# Fitting a helix and a strand to an Edwardsiella ABM domain

An exposed strand edge poses a particular chemical problem. Its backbone offers hydrogen bonds that water already satisfies, so a binder has to replace them while also accommodating the side chains nearby. On our target, an ABM domain-containing protein from Edwardsiella, those side chains form a greasy patch between strands and helices, bordered by charges of both signs.

The target sequence: MSEVRIVATLVASAGQQEAVRHAALQLVEPSRAEAGNVRYDLHQEEGQAATLVFFEIWQSPQALTQHEKSAHFAAFLQAIEGRCASVEITRLRQIA

The starting minibinder, 69 residues long: QKIRWSEILLFAFFLFSYSDEEEEEEEEGNRVEKAVMRRDKEKNIATVRLRVGGKEYRLIFPLAKKKNQ

Structure prediction before any mutation:
Amino acid sequence: MSEVRIVATLVASAGQQEAVRHAALQLVEPSRAEAGNVRYDLHQEEGQAATLVFFEIWQSPQALTQHEKSAHFAAFLQAIEGRCASVEITRLRQIA
Amino acid sequence: QKIRWSEILLFAFFLFSYSDEEEEEEEEGNRVEKAVMRRDKEKNIATVRLRVGGKEYRLIFPLAKKKNQ
């Protein structure tokens, strides 16, 4: 089993950035507490208050699946319902 | 019935974990590499663009209306 490395970029819709940021912040500590989580970091793009970036490392695909089934992830999705203009998710391979 | 934005987002996130499990057990060339979801408010749709095994796919979902509260 190999680690899963992903970057998820969320762009909040106009007028929704505070709500999306708050929901994203609530997600961090519970996600870091999951046994399969290696890294869970939240960033705001400098100069772009509406753009948030998660950098995540999970021990395995199964660990990521458990995260996606969690109550804290479900709560996050509910809190951002209809509040994002876009979401981009990219799988990464570490090369250095 | 039309689909909620959060259901499409969950689907996009789930594709990454599910496709990795499938590739390790069955086919290595079917890994989801990237997903981009965008909302078009004028048309009330969400577009999901996927890259799987180097090939690009585009899915279009009609969105449920947002309830006024």
């Amino acid at each position: 089993m190999s680690e899963v490395r992903i970057v998820a970029t969320l762009v909040a819709s106009a007028g929704q950035q505070e709500a999306v940021r708050h929901a994203a912040l609530q997600l961090v500590e519970p996600s870091r507490a999951e046994a399969g989580n290696v890294r869970y970091d939240l960033h705001q793009e400098e100069g772009q208050a509406a753009t948030l970036v998660f950098f995540e490392i999970w021990q395995s695909p199964q660990a990521l699946t458990q995260h996606e089934k969690s109550a804290h992830f479900a709560a996050f999705l509910q809190a951002i319902e209809g509040r994002c203009a876009s979401v981009e998710i990219t799988r990464l391979r570490q090369i250095a | 019935q039309k689909i909620r934005w959060s259901e499409i987002l969950l689907f996009a996130f789930f594709l990454f974990s599910y496709s990795d499990e499938e590739e390790e057990e069955e086919e290595e060339g079917n890994r989801v590499e990237k997903a981009v979801m965008r909302r078009d408010k004028e048309k009330n749709i969400a577009t999901v663009r996927l890259r799987v095994g180097g090939k690009e796919y585009r899915l279009i979902f009609p969105l449920a209306k947002k309830k006024n509260q």

Every structure and binding outcome here is computed, not measured.

In the starting model, binder residues 33 to 39 form a strand that pairs with the target backbone at A85, V87, I89 and R91. Alongside it, a binder helix lays W5, L9, L10, F13 and F16 across the patch. Each step mutates the working design, meaning the best one so far. Residues belong to the binder unless identified as the target's.

## The helix and its lead-in

How does R4K fare against the target, compared with the starting design?

Prediction: About equally. Arginine and lysine both only graze target E81 from the loop before the helix. The swap preserves the positive charge and changes little else, so R4 stays.

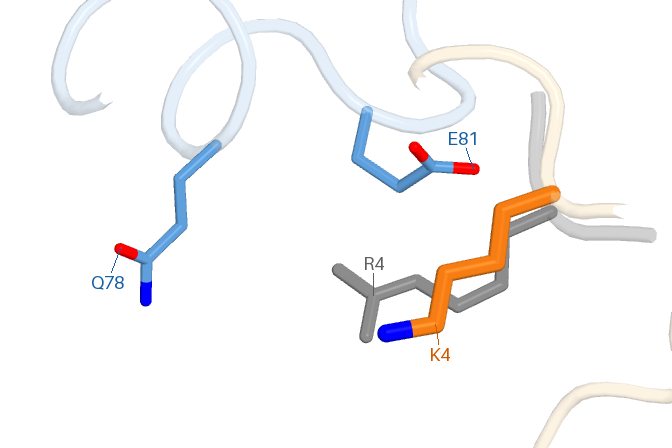
R4K near target Q78 and E81, with the old side chain in gray, the new one in orange and target residues in blue. Dashes in these pictures mark polar contacts in a single prediction; the description keeps to bonds found in a majority of the models.

Is there any binding benefit from S17Q?

Prediction: None. It's a liability. On the helix, S17 nestles against target L64 and T65 and hydrogen bonds to target T65 and E68. Glutamine keeps only a contact with target T65, and L10 and E21 lose touch with target F73 and Q62, respectively. The longer side chain probably overshoots partners that serine reaches neatly. S17 stays.

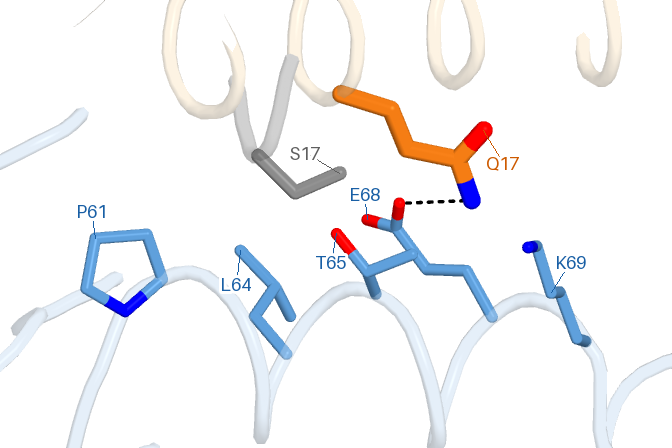
S17Q among target P61, L64, T65, E68 and K69.

## The paired strand and the helix beside it

Would F14R, K34P and R38P together be a gain or a loss for binding?

Prediction: A large loss, and the set is dropped. Beforehand, K34 forms a salt bridge with target E88, while F14 on the helix and R38 on the strand only skim the surface. Afterward, the binder cannot be placed reliably. Proline lacks a backbone NH and fits poorly in strands, making the prolines plausible culprits, but no mutation is tested alone.

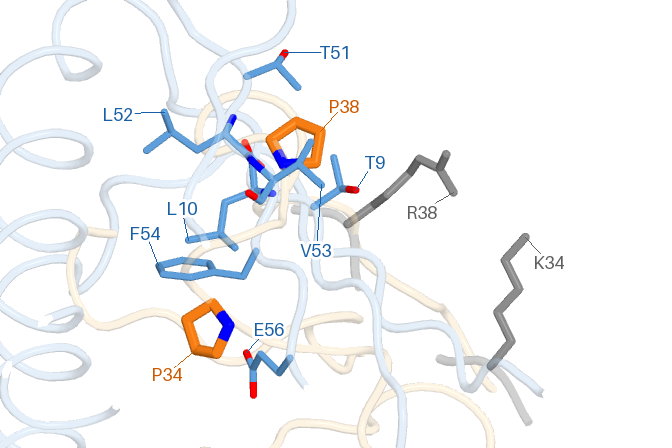
K34P and R38P, overlaid on the earlier design's pose, with target T9, L10, T51 to F54 and E56.

Is the M37L variant a weaker or stronger partner for the target?

Prediction: Stronger, it appears. Both residues make the same backbone pairing with target V87, so the contacts don't explain the gain. Leucine is less flexible than methionine and may help steady the strand. M37L joins the working design.

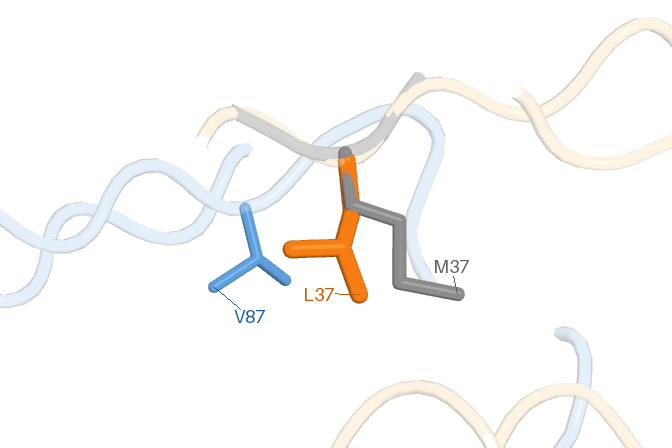
M37L beside target V87.

Is the effect of W5F on affinity enhancing, neutral or detrimental?

Prediction: Enhancing. At the start of the helix, tryptophan rests against target C84, whereas phenylalanine meets target V87. The backbone hydrogen bond to target E81 survives. The smaller ring may settle more comfortably into the hydrophobic patch that L9 also touches. W5F is carried forward.

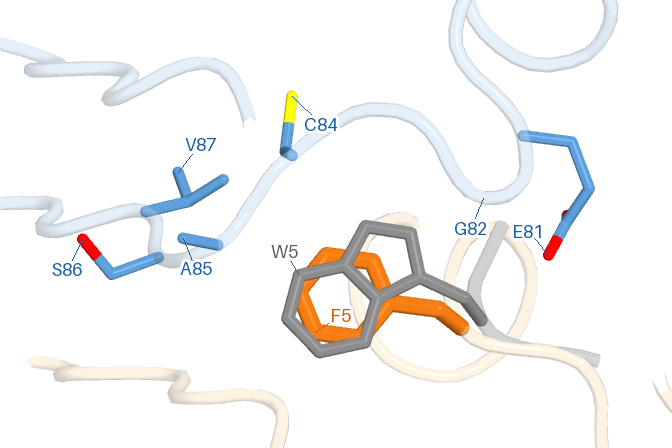
W5F with target E81, G82, C84, A85, S86 and V87.

Would E33Y be worth keeping for binding purposes?

Prediction: No, binding declines with it. This strand position still pairs with the backbone of target R91, but F13 loses contact with target A8. Removing a negative charge near the target's arginine could matter, although E33 shows no salt bridge to it. E33 stays.

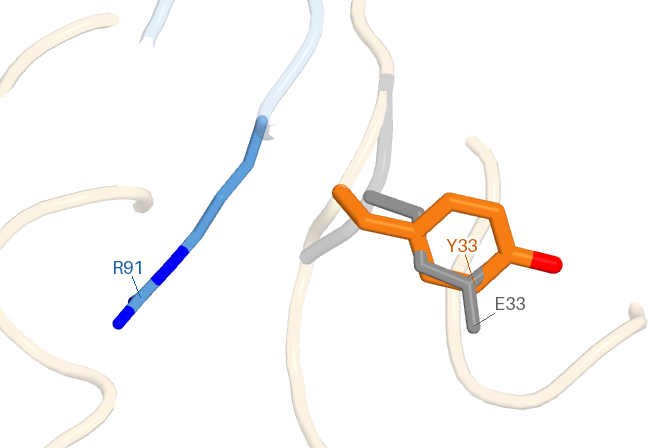
E33Y beside target R91.

## The N-terminal loop and the target's acidic residues

How does R4T fare compared with the working design?

Prediction: About equally. Threonine touches target E81, as arginine now does. F5 gives up its backbone hydrogen bond to that glutamate, while S6 gains one to the backbone of target L77. The changes may offset each other, and R4 remains.

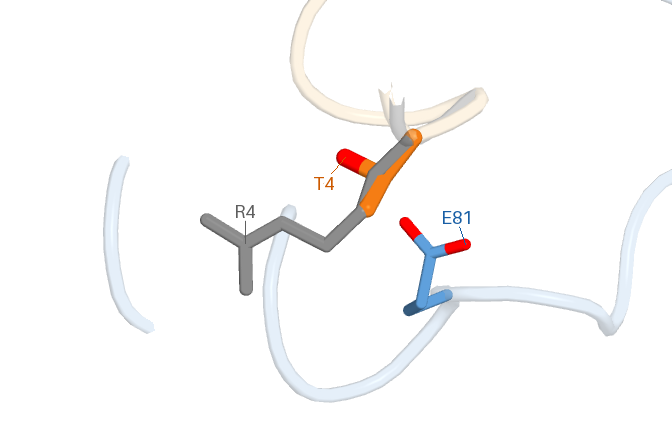
R4T beside target E81.

Does K34E bring any binding benefit?

Prediction: None. Here it's a liability. The strand's salt bridge to target E88 gives way to neighboring negative charges, and F13 loses contact with target A8. Repulsion may contribute in this version of the binder, though its cost can't be separated from the packing change. K34 stays.

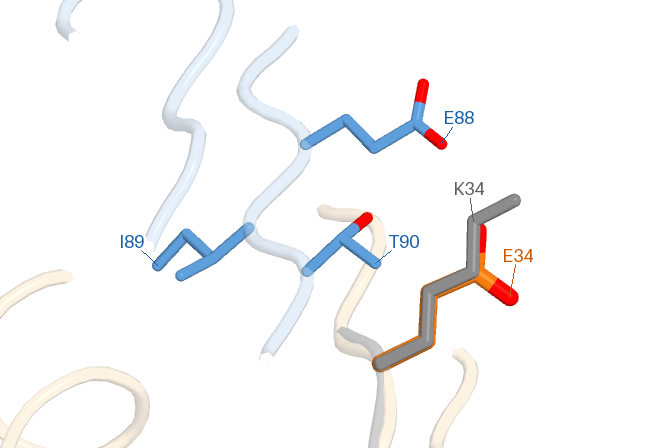
K34E with target E88, I89 and T90.

Would Q1N be a gain or a loss?

Prediction: Neither one. At the tip of the binder's opening loop, neither amide makes lasting contact with the target. The working design keeps Q1.

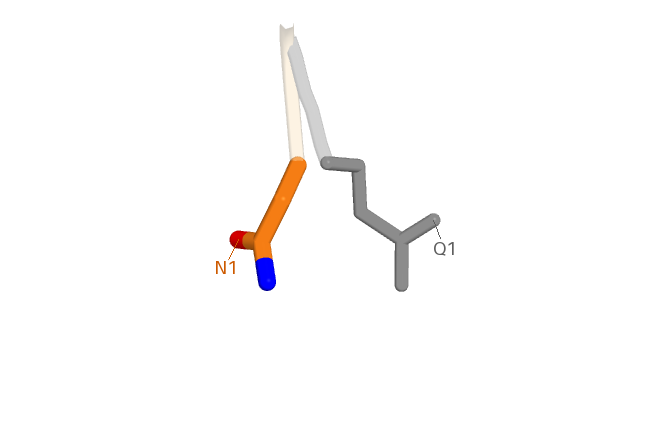
Q1N, with no target residue near enough to be drawn.

## The helix's acidic end and the strand

Do D20A, E22K and E24D together make a weaker or stronger partner?

Prediction: Stronger, it appears. D20 touches target P61 and R91 in the starting model, but by now none of these helix positions has a steady contact. The new A20 sits against target P61, while K22 and D24 stay clear of the target. Nearby, E23 gains a salt bridge to target R91, as R31 stops resting on that arginine and F13 leaves target A8.

Alanine favors helices, and thinning a crowded run of acids may steady this one. The credit belongs to the set, and all three mutations are carried forward.

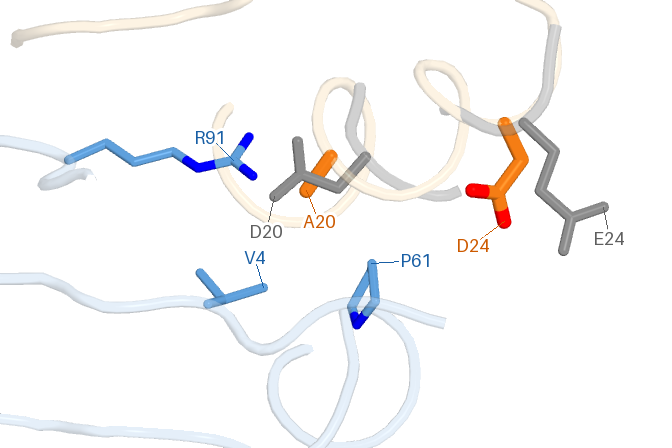
D20A and E24D with target V4, P61 and R91.

Are R4H, E21S and R39A, taken together, enhancing, neutral or detrimental?

Prediction: Neutral. H4 still touches target E81, and S21 still touches target P61. A39 loses arginine's hydrogen bond to the backbone of target G82 but preserves the strand pairing with target A85. At target R91, the E23 salt bridge disappears and R31 regains contact. Those lost polar links seem dispensable in this combination, and the working design is unchanged.

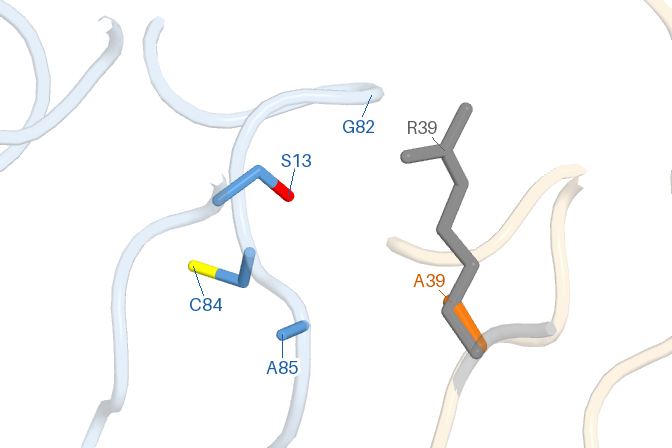
R39A with target S13, G82, C84 and A85.

Would the combination of A20I, V36F and L37Q be worth keeping?

Prediction: No, binding declines sharply. In the working design, A20 meets target P61, V36 lies against target E88, and L37 pairs with target V87. The variant has no dependable bound arrangement to inspect. Extra bulk at 20 and 36, or polarity at 37, could be responsible. All are discarded.

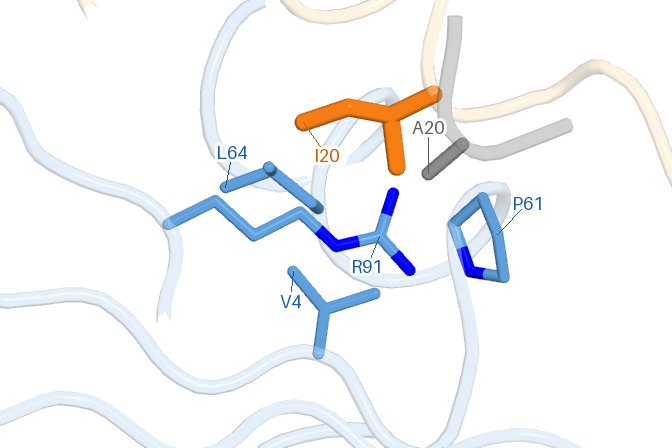
A20I with target V4, P61, L64 and R91.

How does K34E fare on the current working design?

Prediction: About equally. Again the salt bridge to target E88 becomes a pairing of like charges, but this time nothing else is lost, and F13 has already left target A8. The bridge's value therefore seems to depend on the rest of the binder, which is reasonable for charges that water can screen. K34 is retained.

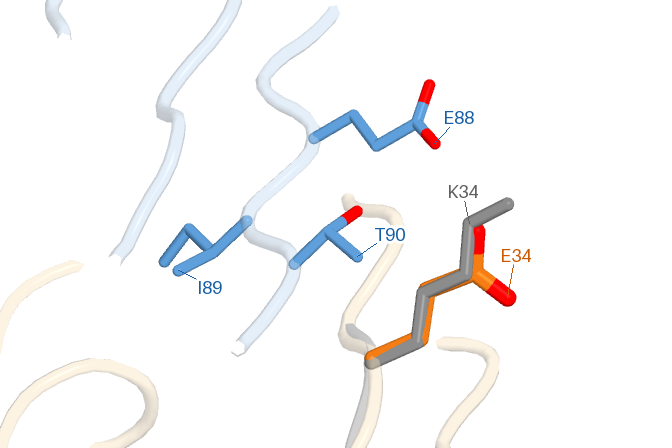
K34E beside target E88, I89 and T90.

## Along the helix face

Is there any binding benefit from L9E?

Prediction: None. It's a liability. Glutamate still reaches target L77 and V87, but brings a carboxylate to the greasy surface that leucine covers, probably at a cost in lost hydration. F5 also leaves target V87. New contacts from F13, L37 and R39 to target A8, V87 and A85, respectively, don't compensate. L9 stays.

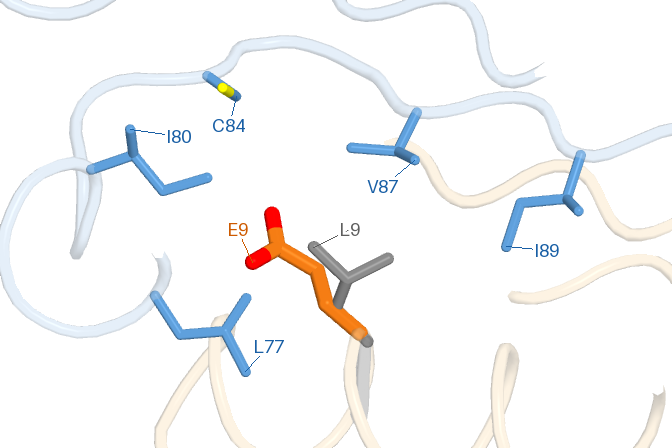
L9E among target L77, I80, C84, V87 and I89.

Would S6Y be a gain or a loss?

Prediction: A loss. Serine touches target L77 and hydrogen bonds to target E81 through both backbone and side chain. Tyrosine keeps the leucine contact and the backbone bond, but its side chain merely leans on the glutamate. Its hydroxyl likely sits too far out to replace serine's, so S6 stays.

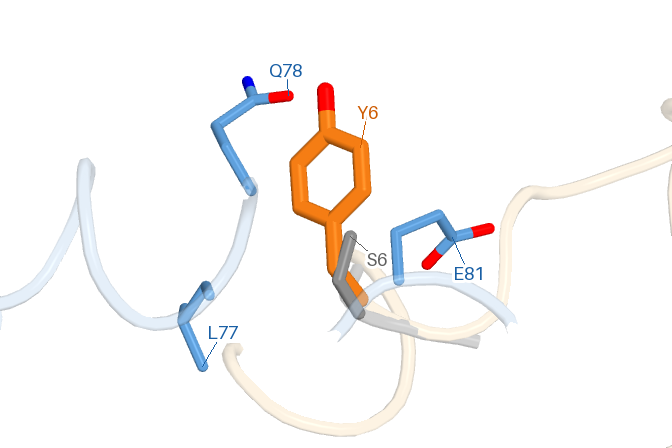
S6Y with target L77, Q78 and E81.

Is the F14I variant a weaker or stronger partner?

Prediction: Apparently neither. Both side chains just brush target E68, suggesting that the ring contributes little to the interface. S17 loses some packing against target T65 without evident cost. F14 remains.

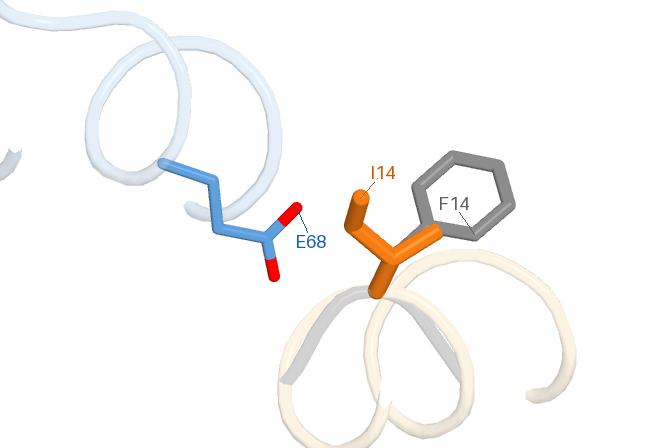
F14I near target E68.

Are L9E, F13L and L37F together enhancing, neutral or detrimental?

Prediction: Strongly detrimental. Position 9 lets go of target L77 and V87, and position 13 abandons target I6, E68, F73 and I89. F37 still pairs with target V87, but the binder shifts. R4 and F5 lose their contacts, while I8, F11 and F16 meet target L77, I89 and E68, respectively.

L9E is already unfavorable alone, and shrinking F13 may further undermine the hydrophobic face, though L37F could contribute too. None is kept.

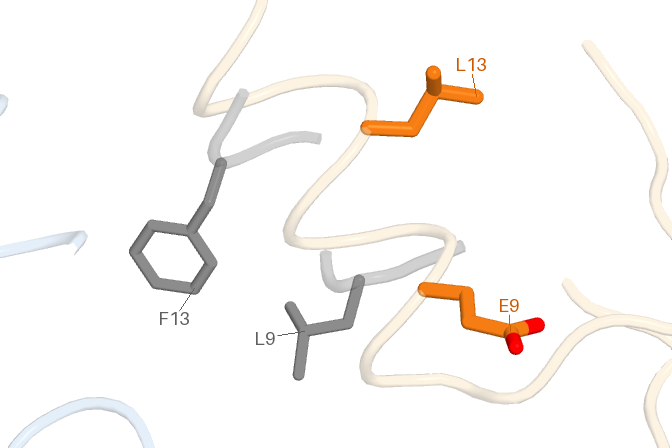
F13L and L9E, with the old binder overlaid on the new pose and no target residue near enough to be drawn.

Would A20V, E21V and E23S be worth keeping as a set?

Prediction: No, binding declines steeply. Positions 20 and 21 both lose target P61, and position 23 loses its salt bridge to target R91. F16 picks up target T90 in return. Valine and serine favor helices less than the residues they replace, so this end may fray, but the individual effects are unresolved. The set is dropped.

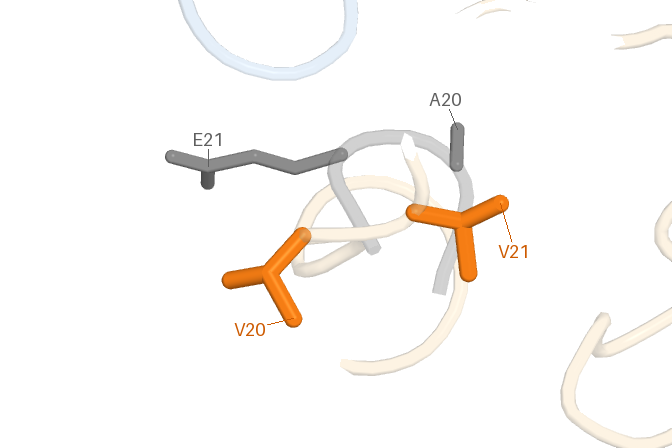
A20V and E21V, with the old binder overlaid on the new pose and no target residue near enough to be drawn.

## The whole interface

The best design carries W5F, D20A, E22K, E24D and M37L. It is predicted to bind far better than the start, with a confidently modelled interface.

Its sequence: QKIRFSEILLFAFFLFSYSAEKEDEEEEGNRVEKAVLRRDKEKNIATVRLRVGGKEYRLIFPLAKKKNQ

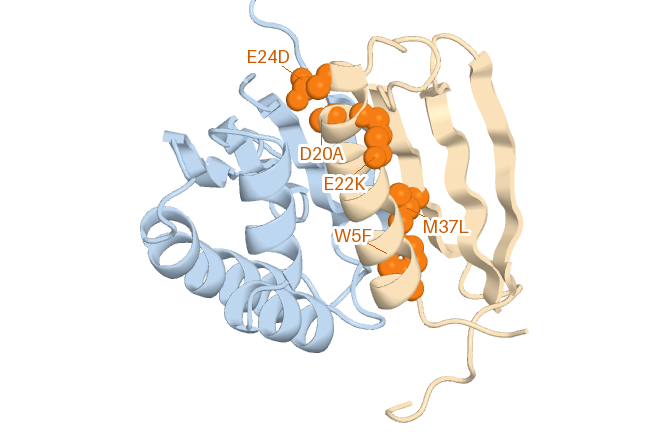
The final complex, with the target in pale blue, the binder in pale orange and side chains that differ from the start as orange spheres.

The predictions favor a binder strand whose positions 33, 35, 37 and 39 pair with the backbone of target R91, I89, V87 and A85. They prefer leucine to methionine at 37 and glutamate to tyrosine at 33. Lysine at 34 complements target E88, though its advantage depends on context.

On the helix, they favor hydrophobic F5, L9, L10, F13 and F16 over the patch formed by target F73, L77, V87 and I89. Small serines at 6 and 17 flank that face, hydrogen bonding to target E81 at one end and target T65 and E68 at the other. Alanine at 20, beside target P61, belongs to the favored combination, while positions 1, 4 and 14 tolerate some variation.

The predictions argue against a negative charge at 9 and longer replacements for either serine. With less certainty about individual causes, they also disfavor combinations that put prolines in the strand, shrink F13 or place branched side chains at 20.